# Nanobody design against a Typhavirus DUF3846 protein

The target is a DUF3846 domain-containing protein from Typhavirus, possibly one domain of a longer chain. The site spans helices and neighboring loops, including an acidic stretch.

Target sequence: MSAVPSGGVLIYPTGKVAKVAGMLGLRELQRDMGGYVQAVPVEWDDDGTTSTTLWCNEDGKAMGLPVNDLATRVWWTLCPEMANRDNLVGTVLFTGPVQESGYGQLTQAAWDVIETITTA

Starting nanobody: QVQLVESGGGLVRTGGSLRLSCAASGSGLRVVFMKWYRQAPGLQREWIATIYRSGSISYASSVEGRFTGSRENEETVYLYLNNLEPEDTAVYYCEVRDAVSARSYWGQGTQVTVSS

Computed backbone of the complex, before any changes:
Amino acid sequence: MSAVPSGGVLIYPTGKVAKVAGMLGLRELQRDMGGYVQAVPVEWDDDGTTSTTLWCNEDGKAMGLPVNDLATRVWWTLCPEMANRDNLVGTVLFTGPVQESGYGQLTQAAWDVIETITTA
Amino acid sequence: QVQLVESGGGLVRTGGSLRLSCAASGSGLRVVFMKWYRQAPGLQREWIATIYRSGSISYASSVEGRFTGSRENEETVYLYLNNLEPEDTAVYYCEVRDAVSARSYWGQGTQVTVSS
Repeated sequence: MSAVPSGGVLIYPTGKVAKVAGMLGLRELQRDMGGYVQAVPVEWDDDGTTSTTLWCNEDGKAMGLPVNDLATRVWWTLCPEMANRDNLVGTVLFTGPVQESGYGQLTQAAWDVIETITTA
Repeated sequence: QVQLVESGGGLVRTGGSLRLSCAASGSGLRVVFMKWYRQAPGLQREWIATIYRSGSISYASSVEGRFTGSRENEETVYLYLNNLEPEDTAVYYCEVRDAVSARSYWGQGTQVTVSS
């Protein structure tokens, strides 16, 4: 079981996966996403103790950013009700819950799931 | 085609123990987690435990300390039910989440009955 990347995990449209050391600030997020960012809560644990946030470019589809197949698969696996209803485009960051000063860390459980999906 | 089979239920006395099994099969299956639930007559389904691919396990507070999960392999998990009480009487269900299909599959359940 690998250690939780404390700043979350970036998934690029190329399929590249990067573990982030330490929380990204707003400017870093905007740089990595190529514009203004949106935070989408992903509530996937029945007991409510695991909460995940995905971050992406809020205008990404209008800008024509490439589909992110791997990040979309992570999202659909965490949230099967979204499968075949919507996809993610551009670079995507997965983190813990949104907080006043940024975002929280992925739980070990959330990271285990994401790592399982991203390591073929 | 994914198939999921629970087993190991039965009738036991208060304070007794059981081991439940959940086995998934299907070509191309990549298990993200396997979850245990239970449903007593007239009640909503209750989440019991999640066993992740890594072997990490989360438990509902109602069973923590009495129930123990384990993973035998990618497709098979167990749930050890200890110090059973009549309130644990239920049909126990297993869910598997597959990363390839991004879908969940359920078994038909196994009955656990705990007598006084």

All structures and outcomes here are computed, and none has been tested experimentally. Numbering is sequential along each chain, with no antibody scheme applied. Mutations are always in the binder, and each round builds on the running best.

## 1. Phe33Tyr + Lys35Arg

In CDR1, Phe33 has no steady contact, while Lys35 forms a salt bridge with target Asp46. The pair is predicted to be harmful, and the starting design stays. No reliable pose emerges, so the cause is uncertain. Arginine keeps the charge, but its broader tip may fit poorly.

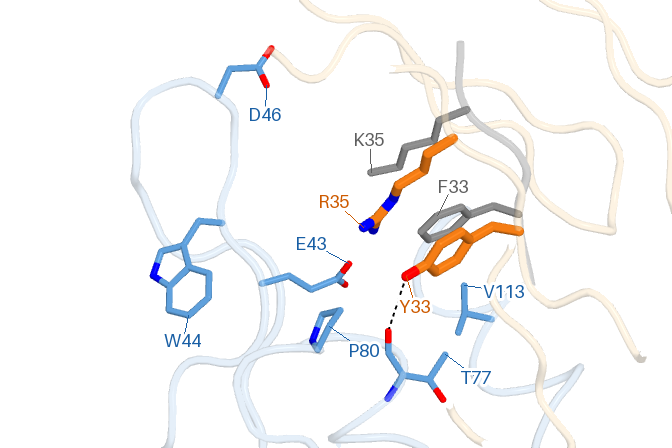
Lys35Arg and Phe33Tyr near target Trp44 and Asp46, with old side chains gray, new ones orange and target residues blue. The close-ups each come from a single predicted structure, whose polar contacts are dashed; the description keeps to bonds found in a majority of the models.

## 2. Arg30Lys + Ser58Lys

Arg30 in CDR1 hydrogen-bonds to target Thr119 and the Thr116 backbone, while Ser58 in CDR2 has no lasting partner. Predicted binding is much stronger, and this becomes the running best.

Lys30 rests against target Thr116 and Ala120, Lys58 forms salt bridges with target Asp45 and Asp47, and binder Ser54 reaches target Met1. Added positive charge beside the acidic loop is a plausible reason, though neither mutation is tested alone.

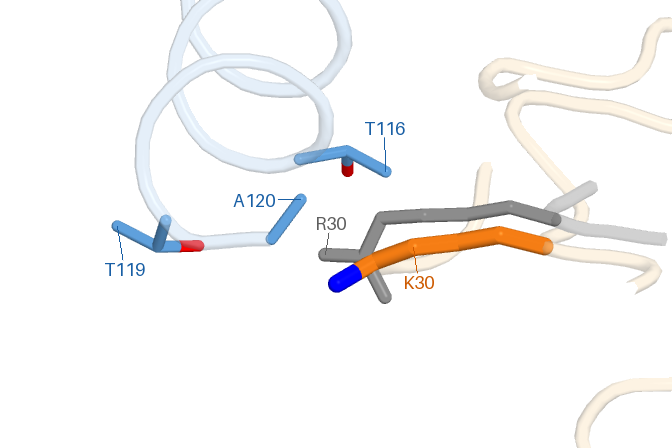
Arg30Lys beside target Thr116, Thr119 and Ala120.

## 3. Val32Leu + Ala102Val

Val32 in CDR1 touches target Val113, and Ala102 in CDR3 lies against target Trp76 and Thr77. The calculation strongly disfavors the pair, which is dropped. The binder cannot be placed with confidence; either larger side chain might crowd the helices.

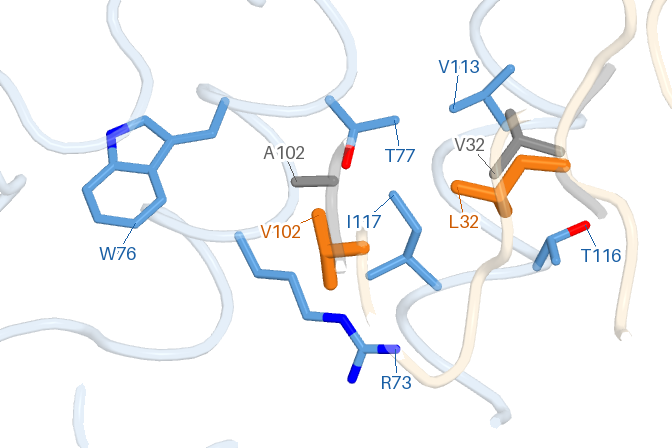
Ala102Val and Val32Leu near target Trp76, Thr77 and Val113.

## 4. Lys30Phe + Lys35His

Lys30 contacts target Thr116 and Ala120, and Lys35 pairs with target Asp46. This variant is a far poorer predicted binder and is set aside. Its pose is uncertain, but histidine, shorter and mostly neutral, would struggle to replace the salt bridge.

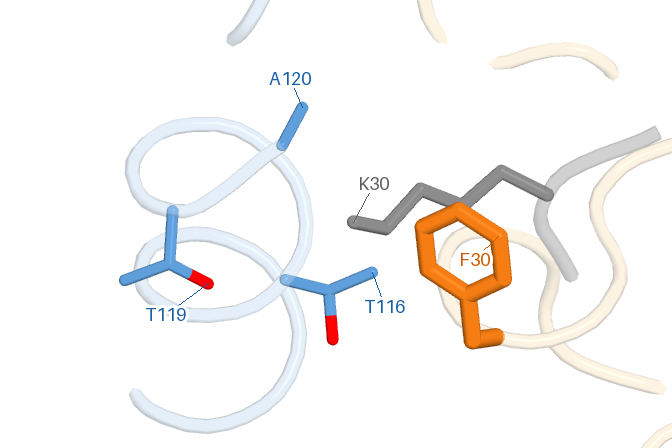
Lys30Phe overlaid on the earlier pose, near target Thr116, Thr119 and Ala120.

## 5. Tyr52Lys + Ala99Gly

Tyr52 in CDR2 packs against target Trp44 and Ala109, while Ala99 in CDR3 grazes target Arg73, Thr77 and Ile117. Predicted binding is much weaker, so neither mutation stays. No dependable pose results. Lysine may bury a charge in a nonpolar patch, and glycine may loosen CDR3.

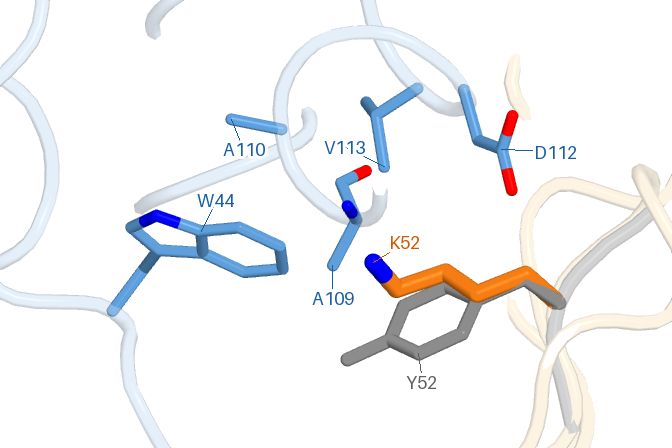
Tyr52Lys overlaid on the earlier pose, near target Trp44, Ala109 and Val113.

## 6. Phe33Trp + Arg53Leu

Phe33 now leans on target Trp44, and Arg53 in CDR2 on target Thr116. The calculation disfavors the pair, leaving the running best unchanged.

Trp33 contacts target Thr77 and Val113 instead, while Leu53 only brushes Thr116. Binder Arg97 gains a hydrogen bond to the target's Trp76 backbone, but binder Tyr52 leaves Trp44. Reduced packing around Trp44 may outweigh the gains.

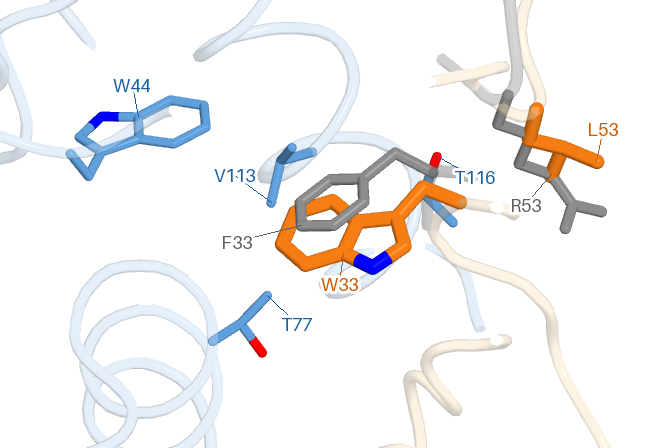
Phe33Trp and Arg53Leu with target Trp44, Thr77, Val113 and Thr116.

## 7. Phe33Trp + Ala102Leu

Phe33 touches target Trp44, and Ala102 touches target Trp76 and Thr77. Together the mutations are predicted to be harmful and are discarded.

The pose shifts, with Leu102 against target Arg73 and Ile117 and Trp33 skimming target Thr77 and Val113. Despite new hydrogen bonds elsewhere, binder Lys35 and Trp47 lose target Asp46. The extra bulk may lever the binder off the acidic loop.

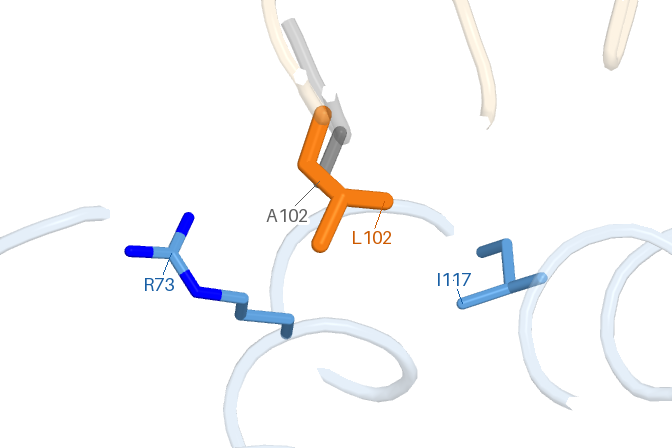
Ala102Leu near target Arg73 and Ile117, with the old binder overlaid on the new pose.

## 8. Ser56Trp + Arg97Ser

Ser56 in CDR2 has no steady contact. Arg97 in CDR3 hydrogen-bonds to the target's Thr77 backbone and packs against Thr77 and Pro80. The result is a poorer predicted binder and is not kept.

Trp56 reaches target Met1 and Ala109, but Ser97 hardly meets Thr77, and binder Lys35 and Trp47 again lose target Asp46. Serine is probably too short to substitute for arginine.

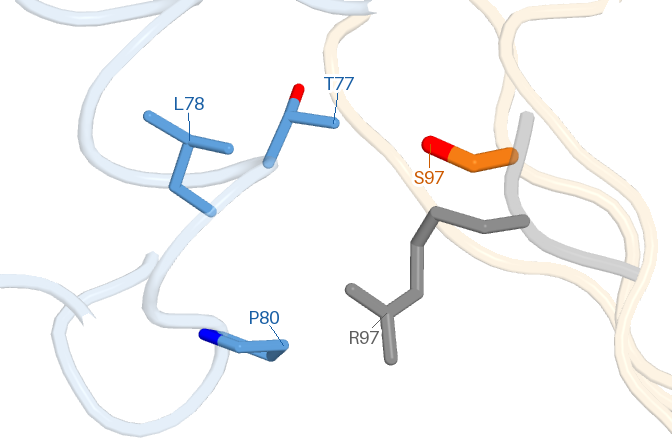
Arg97Ser beside target Thr77, Leu78 and Pro80.

## 9. Tyr52Val + Arg53Ser

Tyr52 contacts target Trp44 and Ala109, and Arg53 lies along target Thr116. The calculation favors this pair, making it the running best.

Val52 keeps both contacts and adds target Val113, while Ser53 hydrogen-bonds to Thr116. Binder Val32 gains target Ile117, and binder Lys35 and Trp47 hydrogen-bond to the target's Trp44 backbone and Asp46, respectively. Smaller side chains may let the surfaces settle closer.

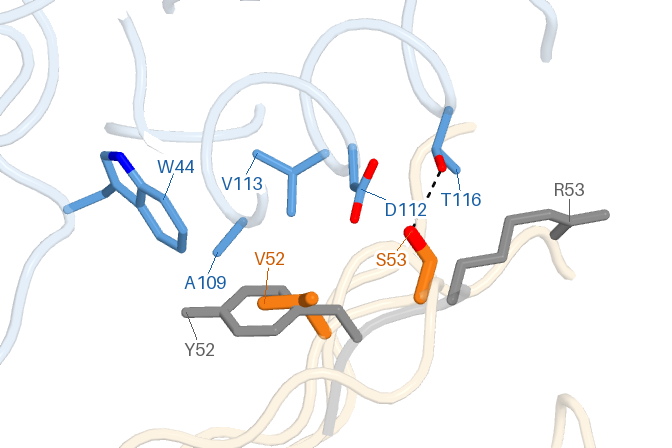
Tyr52Val and Arg53Ser with target Trp44, Ala109, Val113 and Thr116.

## 10. Ser56Leu + Val100Asn

Ser56 grazes target Met1 and Asp112, and Val100 in CDR3 makes a backbone hydrogen bond to target Arg73. Predicted binding is stronger, and both mutations carry forward.

Leu56 packs against target Met1, Gln108 and Ala109, whereas Asn100 only brushes Arg73. Target Thr77 gains binder Val32 and loses binder Ala102. Leucine's added packing is the likelier explanation, though it is not isolated.

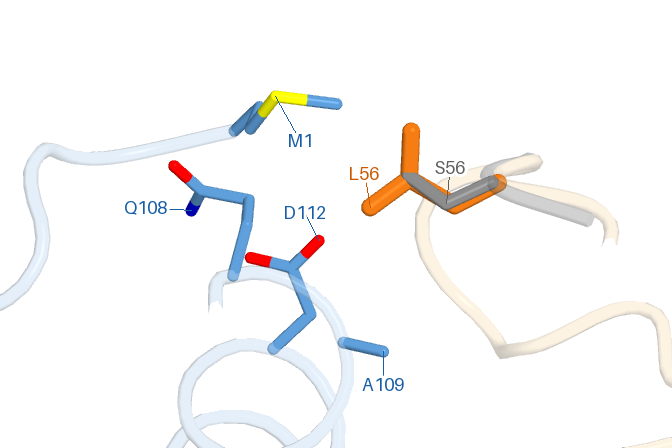
Ser56Leu with target Met1, Gln108, Ala109 and Asp112.

## 11. Val52Tyr + Leu56Val

Val52 sits against target Ala109 and Val113, and Leu56 covers target Met1, Gln108 and Ala109. The change is predicted to be very harmful and is rejected.

Tyr52 keeps those contacts and adds target Trp44, but Val56 merely grazes target Asp112, and binder Ser53 loses its packing on target Thr116. Valine may be too short at 56, and tyrosine may hold CDR2 away.

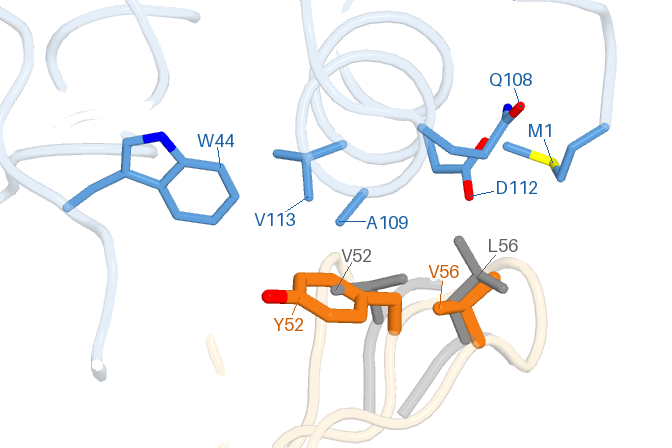
Val52Tyr and Leu56Val near target Met1, Trp44, Ala109 and Val113.

## 12. Val32Thr + Val52Leu

Val32 nestles among target Thr77, Val113, Thr116 and Ile117, while Val52 meets target Ala109 and Val113. Predicted binding is far weaker, so both valines stay. No trustworthy pose is found. Threonine may bring an unsatisfied hydroxyl into a largely nonpolar spot, or leucine may crowd the helix.

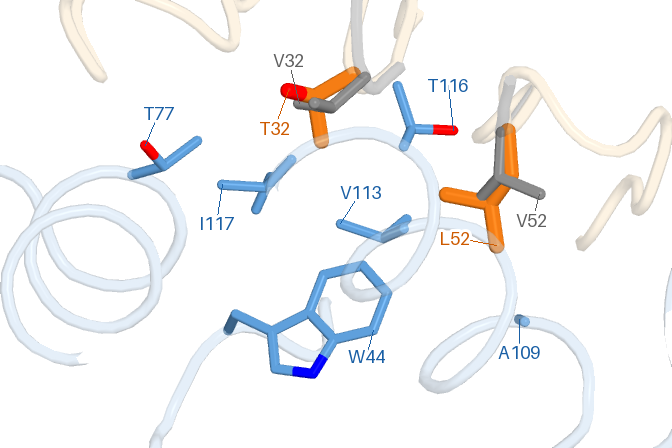
Val32Thr and Val52Leu overlaid on the earlier pose, near target Thr77, Ala109, Val113 and Ile117.

## 13. Leu56Trp + Asn100Arg

Leu56 contacts target Met1, Gln108 and Ala109, and Asn100 lightly touches target Arg73. This pair is disfavored by the calculation and dropped.

Arg100 makes a backbone hydrogen bond to Arg73, but Trp56 retains only Ala109, and binder Val32, Val52 and Ser53 each lose some packing. The rigid ring may fit less well than leucine.

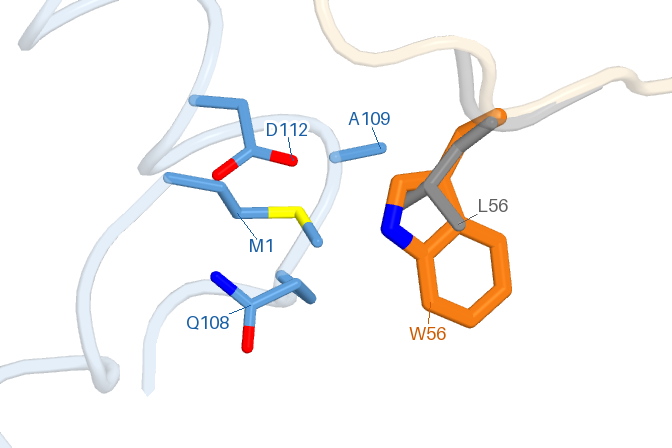
Leu56Trp with target Met1, Gln108, Ala109 and Asp112.

## 14. Val32Tyr + Ala102Glu

Val32 lies between target Thr77 and the helix bearing Val113, and Ala102 rests on target Trp76. The variant is a much poorer predicted binder and goes no further. Its placement is unresolved. Tyrosine could overfill valine's space, and glutamate would put a charge against an aromatic surface.

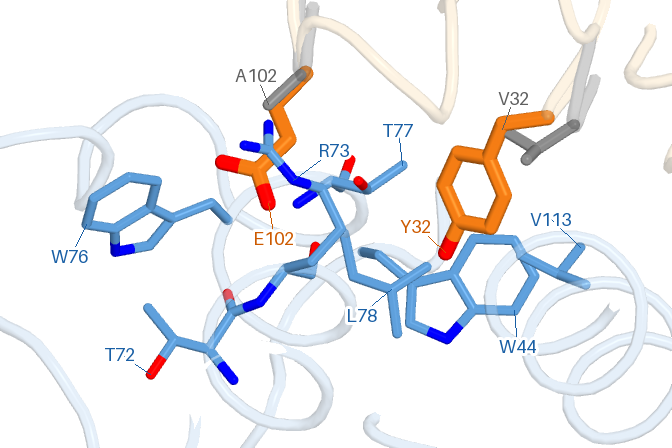
Val32Tyr and Ala102Glu overlaid on the earlier pose, near target Trp76, Thr77 and Val113.

## 15. Lys30Arg + Val32Gln

Lys30 touches target Thr116 and hydrogen-bonds to the Thr119 backbone, while Val32 packs against the target helices. The calculation strongly disfavors the pair, and the running best stands. No clear pose emerges. Since the starting design accommodates Arg30, the longer, polar Gln32 is the likelier culprit.

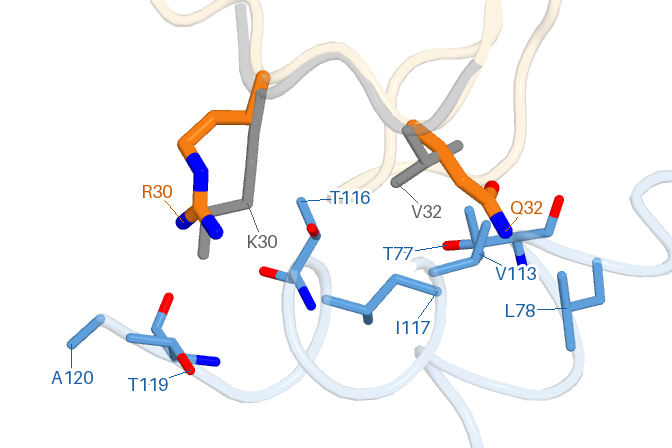
Val32Gln and Lys30Arg overlaid on the earlier pose, near target Val113, Thr116, Ile117 and Thr119.

## 16. Phe33Ile + Ser54Thr

Phe33 contacts target Trp44, and Ser54 in CDR2 hydrogen-bonds to target Asp112. The pair is predicted to be harmless, but with no clear gain it is not adopted.

Ile33 keeps Trp44 and adds target Leu78 and Val113, and Thr54's hydroxyl can serve as serine's does, preserving the Asp112 bond. Binder Val32 and Arg97 lose contacts with target Thr77, so gains and losses may cancel.

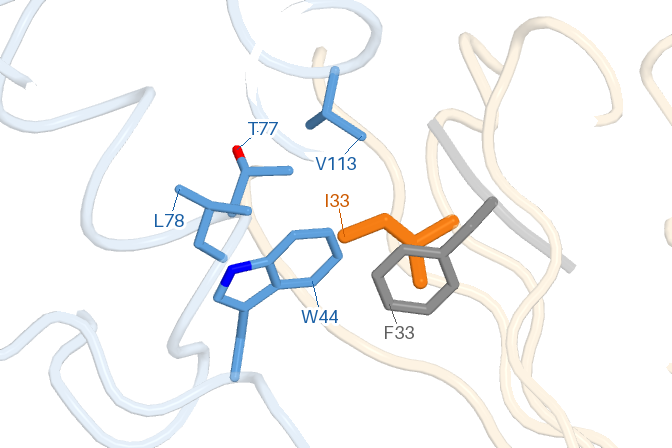
Phe33Ile among target Trp44, Thr77, Leu78 and Val113.

## 17. Lys58Asn + Ala102Pro

Lys58 forms a salt bridge with target Asp45, and Ala102 touches target Trp76. Predicted binding is much weaker, and the pair is discarded. The model finds no convincing pose. Asparagine cannot supply the charge, and proline may distort CDR3.

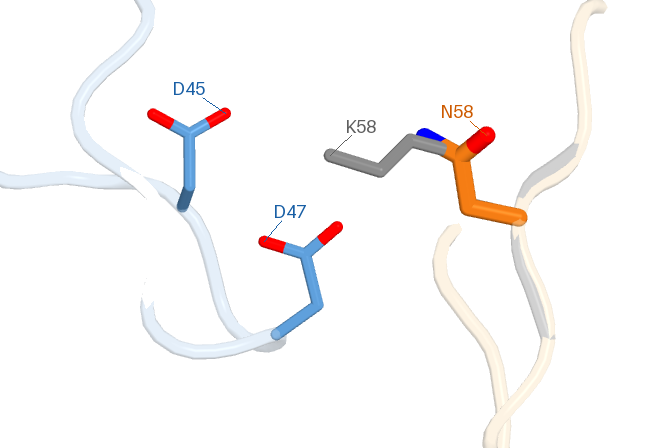
Lys58Asn overlaid on the earlier pose, near target Asp45 and Asp47.

## 18. Ser53Gly + Leu56Thr

Ser53 hydrogen-bonds to target Thr116, and Leu56 spans target Met1, Gln108 and Ala109. These mutations are predicted to be harmful and are not retained.

Gly53 has no steady contact. Thr56 keeps Ala109 and hydrogen-bonds to target Asp112, which apparently cannot repay the lost packing and the lost Thr116 bond.

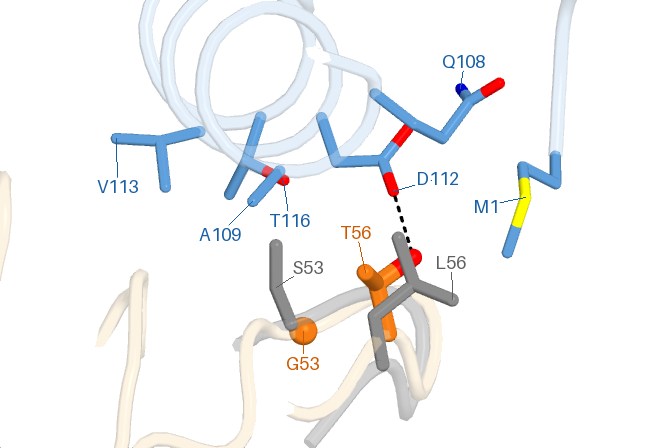
Leu56Thr and Ser53Gly near target Met1, Ala109, Asp112 and Thr116.

## 19. Lys58Arg + Arg97Leu

Lys58 pairs with target Asp45, while Arg97 holds the target's Thr77 backbone and touches Pro80. The outcome is a far poorer predicted binder, so the running best remains. The pose is in doubt. Leucine's side chain cannot hydrogen-bond, which may matter more than the charge-preserving swap at 58.

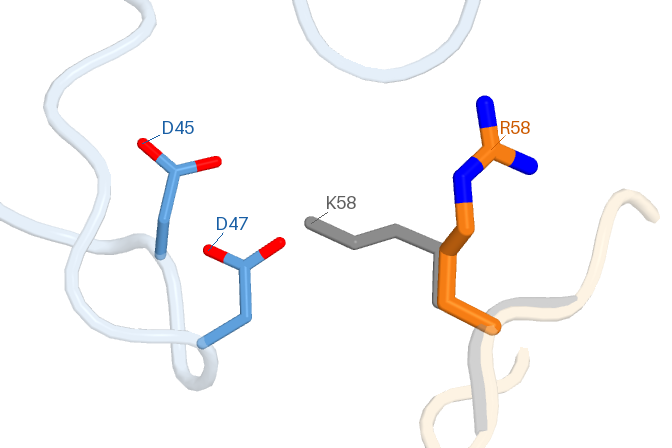
Lys58Arg overlaid on the earlier pose, near target Asp45 and Asp47.

## What this target wants from a binder

The best design comes from round 10 and carries Arg30Lys + Tyr52Val + Arg53Ser + Ser56Leu + Ser58Lys + Val100Asn. Its interface is modelled confidently, and its predicted binding is far stronger than the start's.

Final sequence: QVQLVESGGGLVRTGGSLRLSCAASGSGLKVVFMKWYRQAPGLQREWIATIVSSGLIKYASSVEGRFTGSRENEETVYLYLNNLEPEDTAVYYCEVRDANSARSYWGQGTQVTVSS

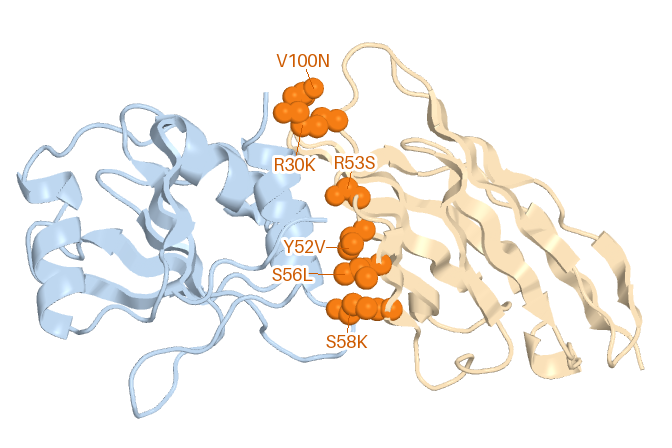
The final complex, target pale blue and binder pale orange, with side chains that differ from the start as orange spheres.

Because every round changes a pair of residues, preferences at single positions are inferences. At the target's acidic loop, the predictions favor binder Lys35 facing Asp46 and Lys58 facing Asp45, with binder Trp47 and Thr50 also engaging Asp46.

Against the helices, they favor compact nonpolar side chains: binder Val32 and Val52 around target Val113, and binder Ala102 on target Trp76. Binder Leu56 suits target Met1, Gln108 and Ala109, while phenylalanine or isoleucine at 33 covers target Trp44.

The favored polar contacts are small hydroxyl side chains at binder 53 and 54, for target Thr116 and Asp112, and binder Arg97 and Lys30, reaching the target backbone at Thr77 and Thr119.

The predictions disfavor variants with added bulk or polarity at 32 or 102, tryptophan at 33, charge at 52, or replacements for Lys35, Leu56, Lys58 or Arg97. Even conservative swaps at the compact positions and the two acid-facing lysines appear only in poorer predicted binders.